# Side-chain preferences of a minibinder against a YVTN family beta-propeller protein

The starting design is a 72-residue minibinder, built mostly of beta strands, that is modelled lying along the N-terminal stretch of its target, a YVTN family beta-propeller domain-containing protein from an Acidobacteriota bacterium.

Target sequence: MRTAAIILTVAIASALAQSSSSYRIAHTYVLGGDGGWDYIVPDPSTHRLFIGRQNRVMVVDEDNGTLLGDVTGIKGAHGTAVAAATGHGFATSGNDQSVVMFDLKTLKTLARIPAAEDADAIVYDSVSNRVFTFNGDAHRRRSSTHGREL

Starting design: MRVLELLLNKDDGLLILKISESDEEGEVVVTLPDEIAKSIEEVYAVAIGDTVYVVFKIKDGKLIVLIFRKRS

Binder strand 6 and the following loop, from L63 to R71, form backbone hydrogen bonds along target residues 22 to 31, while binder strand 3 pairs with target A17 and S19. Side chains from binder strands 4 and 5 cover target W37, I40, P42 and L49, and several binder residues gather around target Y23.

All structures, and the effect of every sequence change, are inferred by computation rather than measured. Each design makes one or more swaps in the binder and is compared with the incumbent, the best design so far.

## The paired strands and the sheet face

Design 1 combines G13D, V29T, T31E and F68P, and is predicted to destabilize the complex severely. No reliable binding mode emerges. In the incumbent, binder V29 and T31 pair with the target backbone, F68 rests on target Q18, R24 and I25, and G13 makes no lasting contact. Proline fits poorly within a strand, making F68P a plausible but unproven culprit.

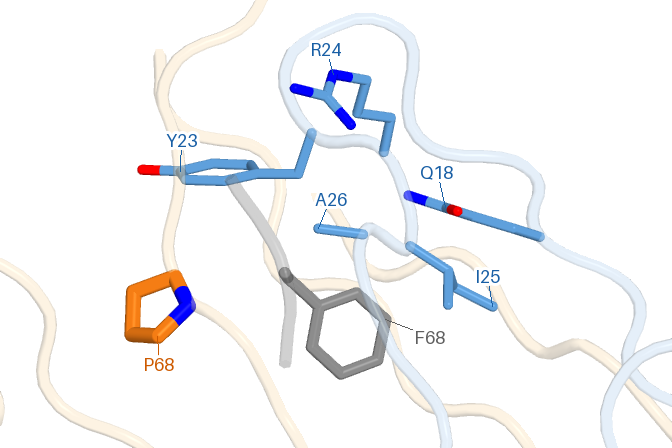
F68P, overlaid on the earlier pose near target Q18, R24 and I25, with the old side chain gray, the new one orange and target residues blue. Throughout, dashed lines are the polar contacts of just the one model drawn; the text follows the consensus of the predictions, so the two can differ.

In design 2, Y44I, V55Y, K57W and I67T are computed to be highly unfavorable, and the binder's placement becomes uncertain. The original residues 44 and 55 touch target I40, 57 touches W37, and 67 lies against H27 and Y29. Two larger aromatics may crowd the sheet face, while threonine makes position 67 less hydrophobic; these effects cannot be separated.

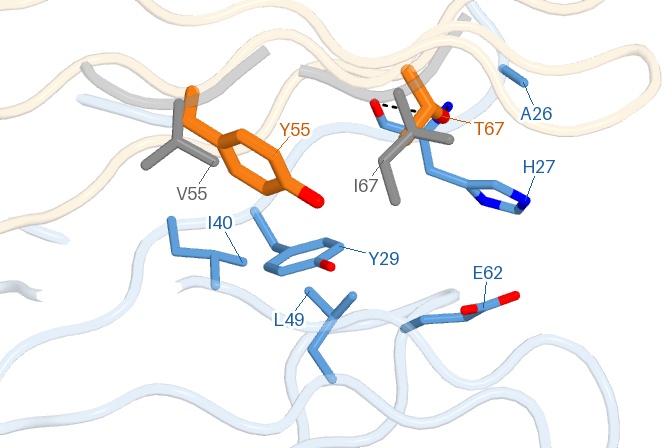
I67T and V55Y with target H27, Y29, I40 and L49.

Design 3, with V28L, E42R, F68E and R71Y, is predicted to destabilize the complex greatly and yields no dependable pose. These binder positions originally contact target S20 and Y23 (28), W37 (42), Q18, R24 and I25 (68), and S21 through R24 (71). Placing a charge beside target I25 could be costly, although any of the swaps may contribute.

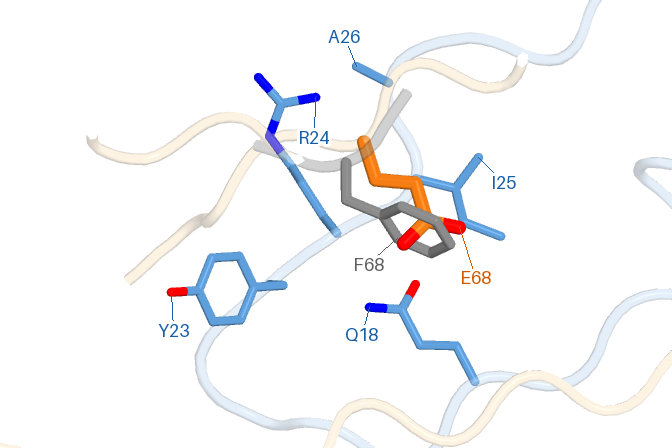
F68E, overlaid on the earlier pose near target Q18, R24 and I25.

The swaps of design 4, V28I, Y44Q, V55I and L66F, are computed to be about neutral. Binder I28, I55 and F66 retain contact with target Y23, I40 and T28, respectively, while Q44 trades packing on target I40 for a hydrogen bond to the backbone of D38. Contacts with target I12, L16 and S20 disappear, as does the strand 3 pairing, suggesting some tolerance at this edge. The starting design remains the incumbent.

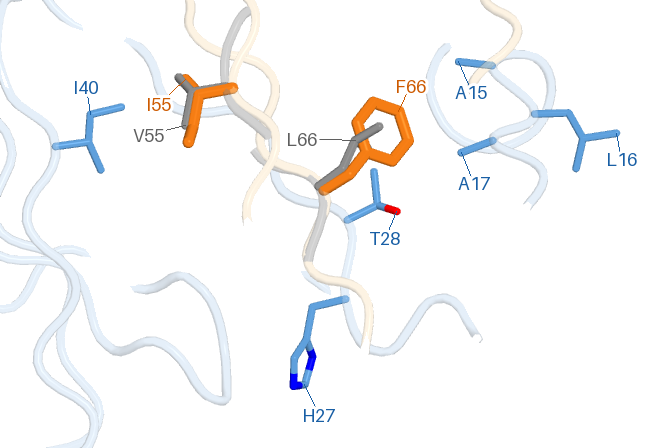
L66F and V55I with target L16, T28 and I40.

Design 5 makes the single swap Y53N, which is computed to be unfavorable. Asparagine preserves the hydrogen bond to target E62 but loses the tyrosine ring's packing on P42, L49 and E62. The binder shifts, losing its strand 3 pairing and gaining a hydrogen bond from R69 to target H27. A polar tip alone appears insufficient at position 53.

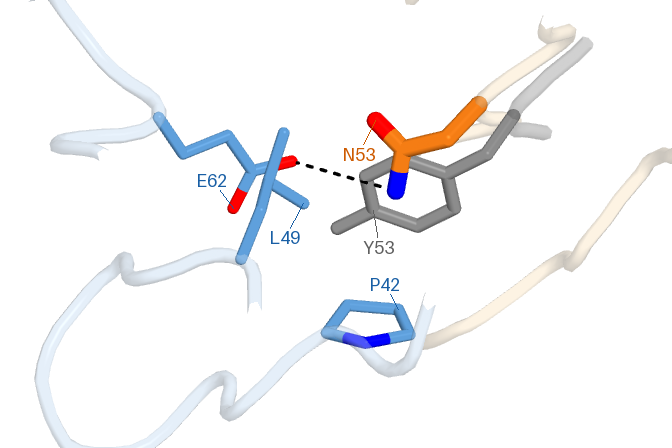
Y53N with target P42, L49 and E62.

For design 6, V29T, Y53T, V65N and R71W together are predicted to destabilize the complex heavily, leaving no trustworthy pose. Binder positions 29 and 71 both pair with the target backbone in the incumbent. Threonine removes the ring at 53, and asparagine replaces a valine that lies against target Y29 and L31. Lost hydrophobic packing is a reasonable explanation, though no swap is isolated.

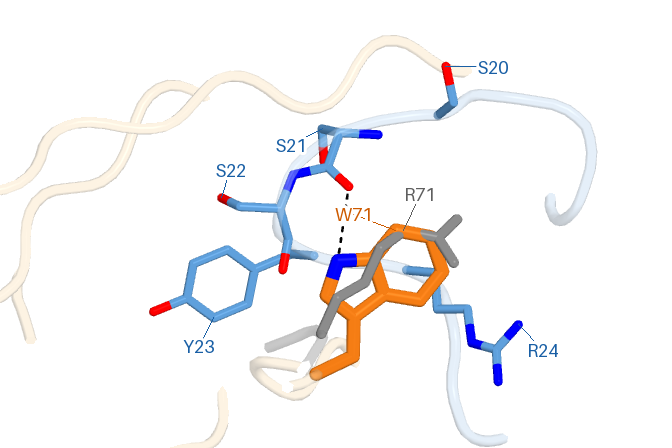
R71W with target S21, S22, Y23 and R24.

Design 7 introduces E27A, V46F, I48L and R69A, with essentially no change in predicted stability, so it is not kept. In a shifted pose, binder F46 reaches target I40 as well as P42, and L48 still covers P42 and P44. Binder A27 loses the hydrogen bond to target S20. Binder A69 keeps its backbone bond to target R24 but gives up A26 and the salt bridge to E62, which seems dispensable in this setting.

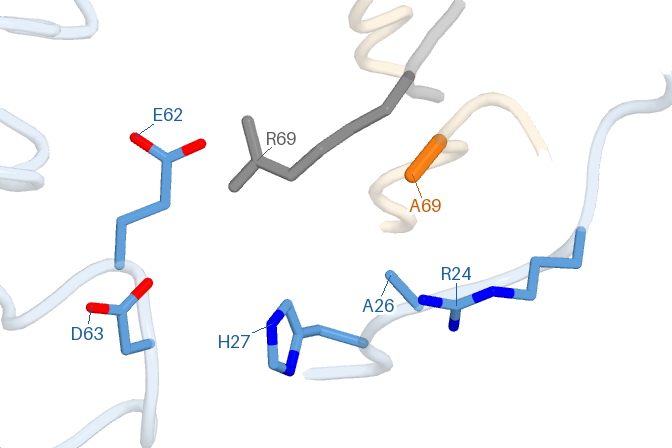
R69A with target R24, A26 and E62.

## Strand 6 and its neighbors

F68I, the only swap in design 8, is predicted to stabilize the complex. Where phenylalanine spreads over target Q18, R24 and I25, isoleucine touches just I25, and some binder contacts with target S20 and Y23 also lapse. The contacts alone do not explain the gain; a compact, beta-branched side chain may simply suit this strand better. Design 8 becomes the incumbent.

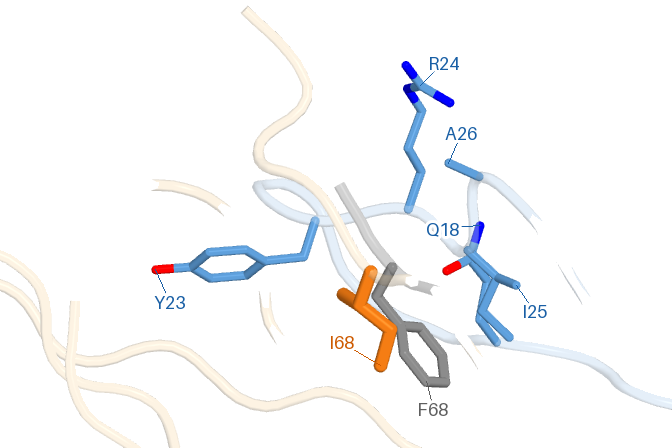
F68I with target Q18, R24 and I25.

Design 9 carries L66T and is computed to be unfavorable. Leucine packs against target T28, whereas threonine hydrogen-bonds to it and touches I25. The new bond apparently does not compensate for the smaller hydrophobic surface, consistent with the tolerance of phenylalanine here in design 4.

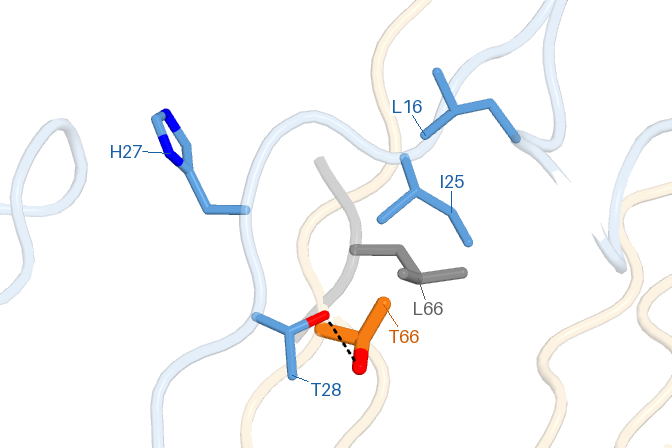
L66T with target I25 and T28.

With M1I, E21L, I48F and V65P, design 10 is predicted to destabilize the complex drastically. Its pose cannot be assigned with confidence. In the incumbent, binder M1 and, faintly, E21 touch target Y23, I48 covers target P42 and P44, and V65 pairs with target Y29. Proline lacks an amide hydrogen and could interrupt that pairing, though the other swaps may share responsibility.

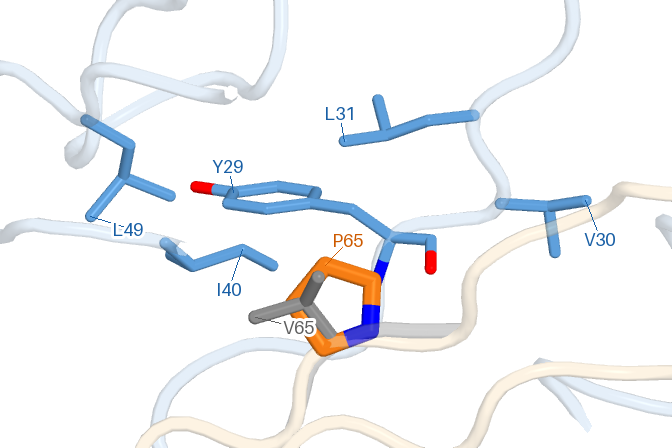
V65P, overlaid on the earlier pose near target Y29, V30 and L31.

Design 11 tests R69L alone, a swap computed to be unfavorable. Arginine bonds to the backbone of target R24, packs on A26 and forms a salt bridge with E62; leucine instead touches only target I25. The pairing also slips, with binder I64 replacing L63 opposite target L31. Since the alanine-containing design 7 does without the salt bridge, this rearrangement may matter more than the lost charge.

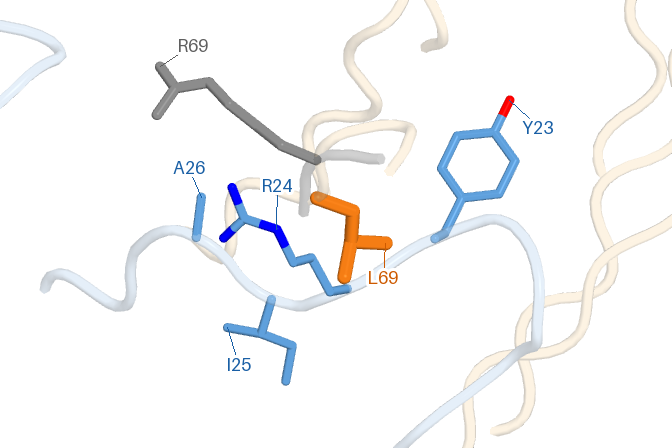
R69L with target R24, I25 and A26, the old binder overlaid on the new pose.

Design 12 brings together Y53L, L63I, R69D and R71D, and the result is computed to be strongly unfavorable. Binder L53 keeps only target L49, losing P42 and E62. Binder I63 retains its backbone bond and target W37, but exchanges packing on L31 and I51 for I40. Both aspartates keep their backbone pairing and touch target R24, with D69 forming a salt bridge to it, yet packing on target A26 and S21 through Y23 is lost. The missing ring at 53 probably contributes, as design 5 suggests.

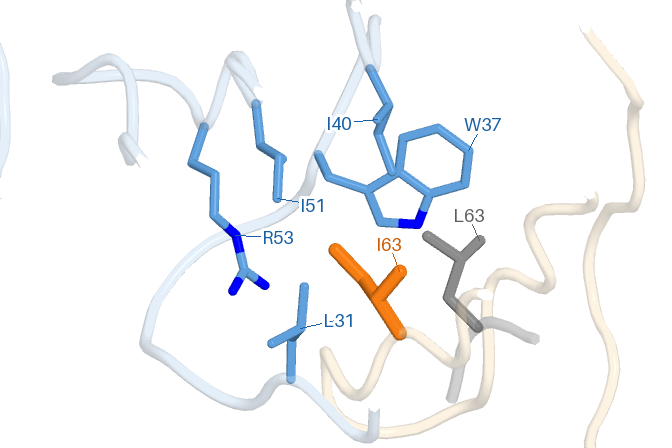
L63I with target L31, W37, I40 and I51.

In design 13, I19L, E27N, L66Q and R71Q are predicted to destabilize the complex substantially. Binder L19 still meets target Y23, but N27 loses the bond to target S20, and the pose shifts. Binder Q71 keeps its backbone bond to target S22 while packing only on R24. Binder Q66 both touches and hydrogen-bonds to target T28, so a polar residue at 66 again accompanies a setback, although its share is unknown.

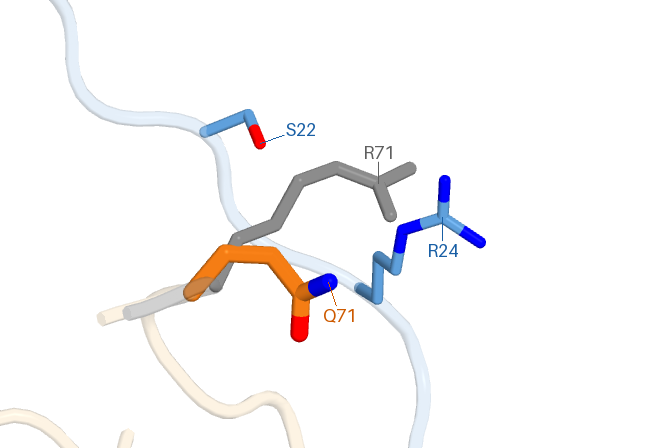
R71Q with target S22 and R24, the old binder overlaid on the new pose.

## The patch around target W37

Design 14, K57F, leaves the predicted stability of the complex about the same. Phenylalanine lies against target W37, just as lysine does. The hydrocarbon portion of lysine may already supply what this contact needs, and design 8 stays the incumbent.

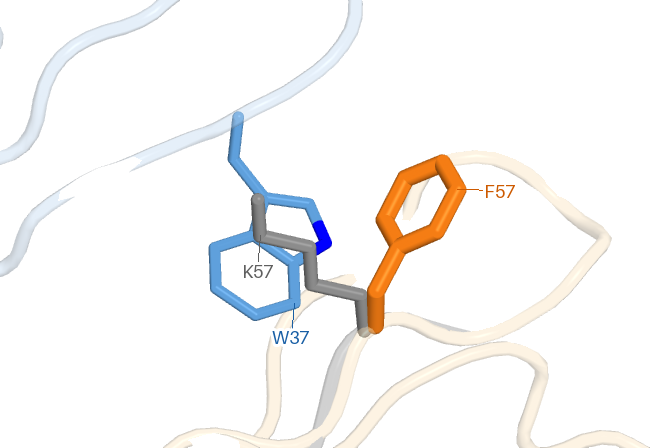
K57F with target W37, the old binder overlaid on the new pose.

The combination of Y44V, V55A, L63I and R69K in design 15 is computed to be favorable. Binder V44 packs on target W37, replacing the tyrosine's hydrogen bond to the I40 backbone, and A55 touches W37 as well as I40. Binder I63 keeps its backbone bond and its contacts with target W37 and I51, exchanging side-chain packing on L31 for R53. Binder K69 holds target R24 and A26 without the salt bridge.

Smaller side chains may let the tryptophan nestle against the sheet, but no single swap can take the credit; L63I also occurs in the unfavorable design 12. All four are carried forward in the new incumbent.

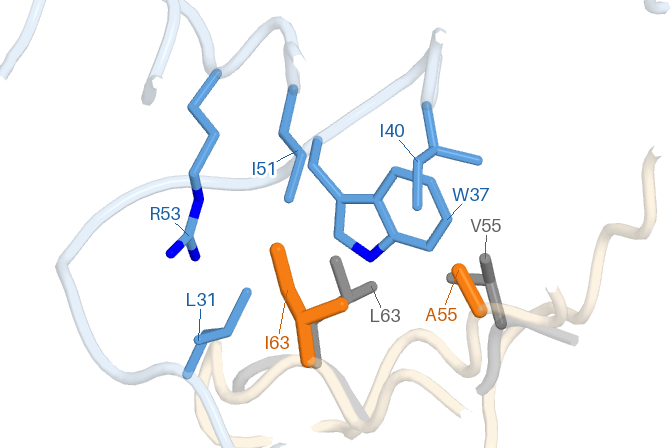
L63I and V55A with target W37, I40, I51 and R53.

## The edges near target S19 to R24

Design 16 makes the swap E27H, which is predicted to destabilize the complex. The hydrogen bond to target S20 gives way to a glancing contact with S19, and binder V29 and T31 lose their backbone pairing. Histidine may disturb this edge, but designs 4 and 7 absorb similar losses, so the contacts are only a partial explanation.

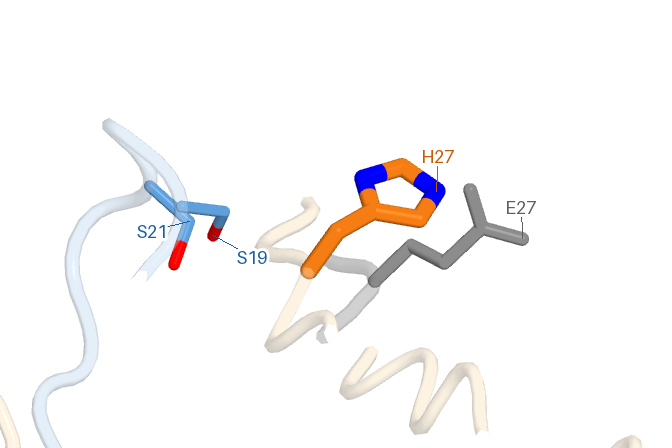
E27H with target S19 and S21.

K70P, in design 17, is computed to be neither favorable nor unfavorable. Packing on target Y23 dwindles to light contact with S22 through R24, and binder R71 loses its bond to the S21 backbone. Proline is perhaps tolerated because position 70 lies at the strand's end and makes no backbone bond to the target. The swap is not retained.

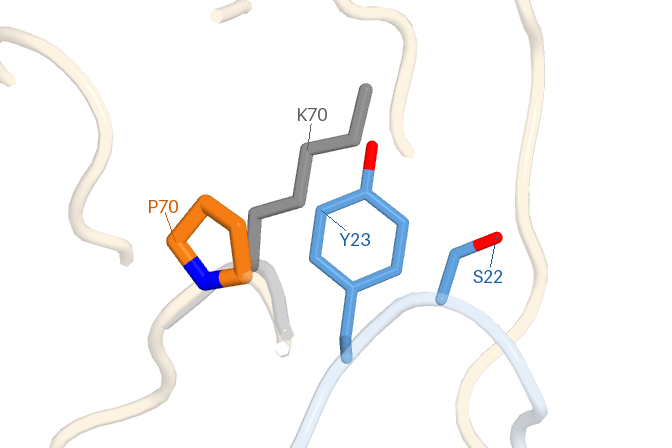
K70P with target S22 and Y23.

Design 18 carries R71S and has little computed effect. Serine preserves backbone pairing and packing with target S22, while shedding arginine's other contacts with S21, Y23 and R24. The long side chain therefore seems optional, which cautions against blaming its loss for the earlier multi-swap setbacks. The incumbent is unchanged.

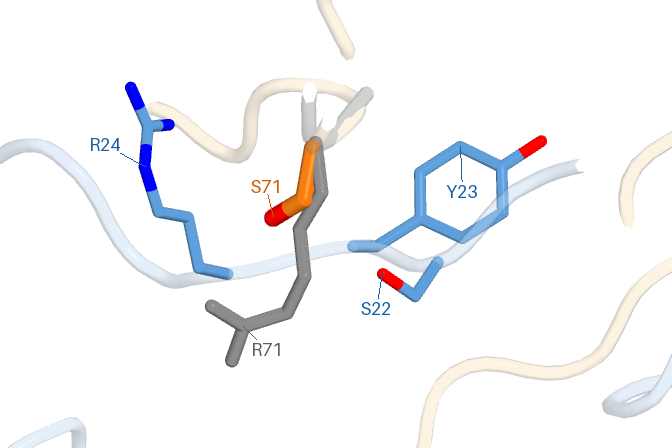
R71S with target S22, Y23 and R24, the old binder overlaid on the new pose.

## What the target favors

Design 15 is the best overall, differing from the start by Y44V, V55A, L63I, F68I and R69K. Its interface is confidently modelled, and the complex is predicted to be far more stable than the starting one.

Final design: MRVLELLLNKDDGLLILKISESDEEGEVVVTLPDEIAKSIEEVVAVAIGDTVYVAFKIKDGKIIVLIIKKRS

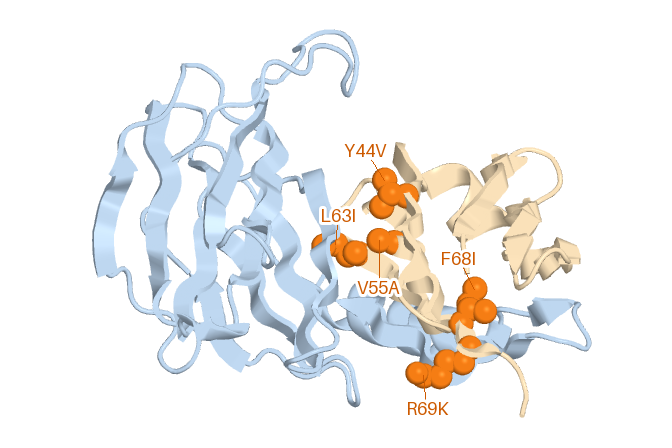
The whole final complex, with the target pale blue, the binder pale orange and the side chains that differ from the start as orange spheres.

The predictions favor a binder that stays paired with target residues 22 to 31, through the backbone of positions 63, 65, 67, 69 and 71. Along this strand they favor isoleucine at 68 against target I25, and a sizeable hydrophobic residue at 66 against T28. Valine at 65 and isoleucine at 67 are worth retaining, though neither is tested alone. Lysine or arginine suits 69, with no apparent need for a salt bridge.

On the sheet face, the predictions favor tyrosine at 53, which both covers target P42 and L49 and hydrogen-bonds to E62. Around target W37 and I40, they favor the compact hydrophobic set of binder V44, A55 and I63, supported only as a group with K69. Binder positions 57, 70 and 71 tolerate some change.

The swaps to avoid are those that trade packing for polarity at 53 or 66, along with leucine at 69 and histidine at 27. Proline within the paired strand is also suspect, although that evidence comes only from combined swaps.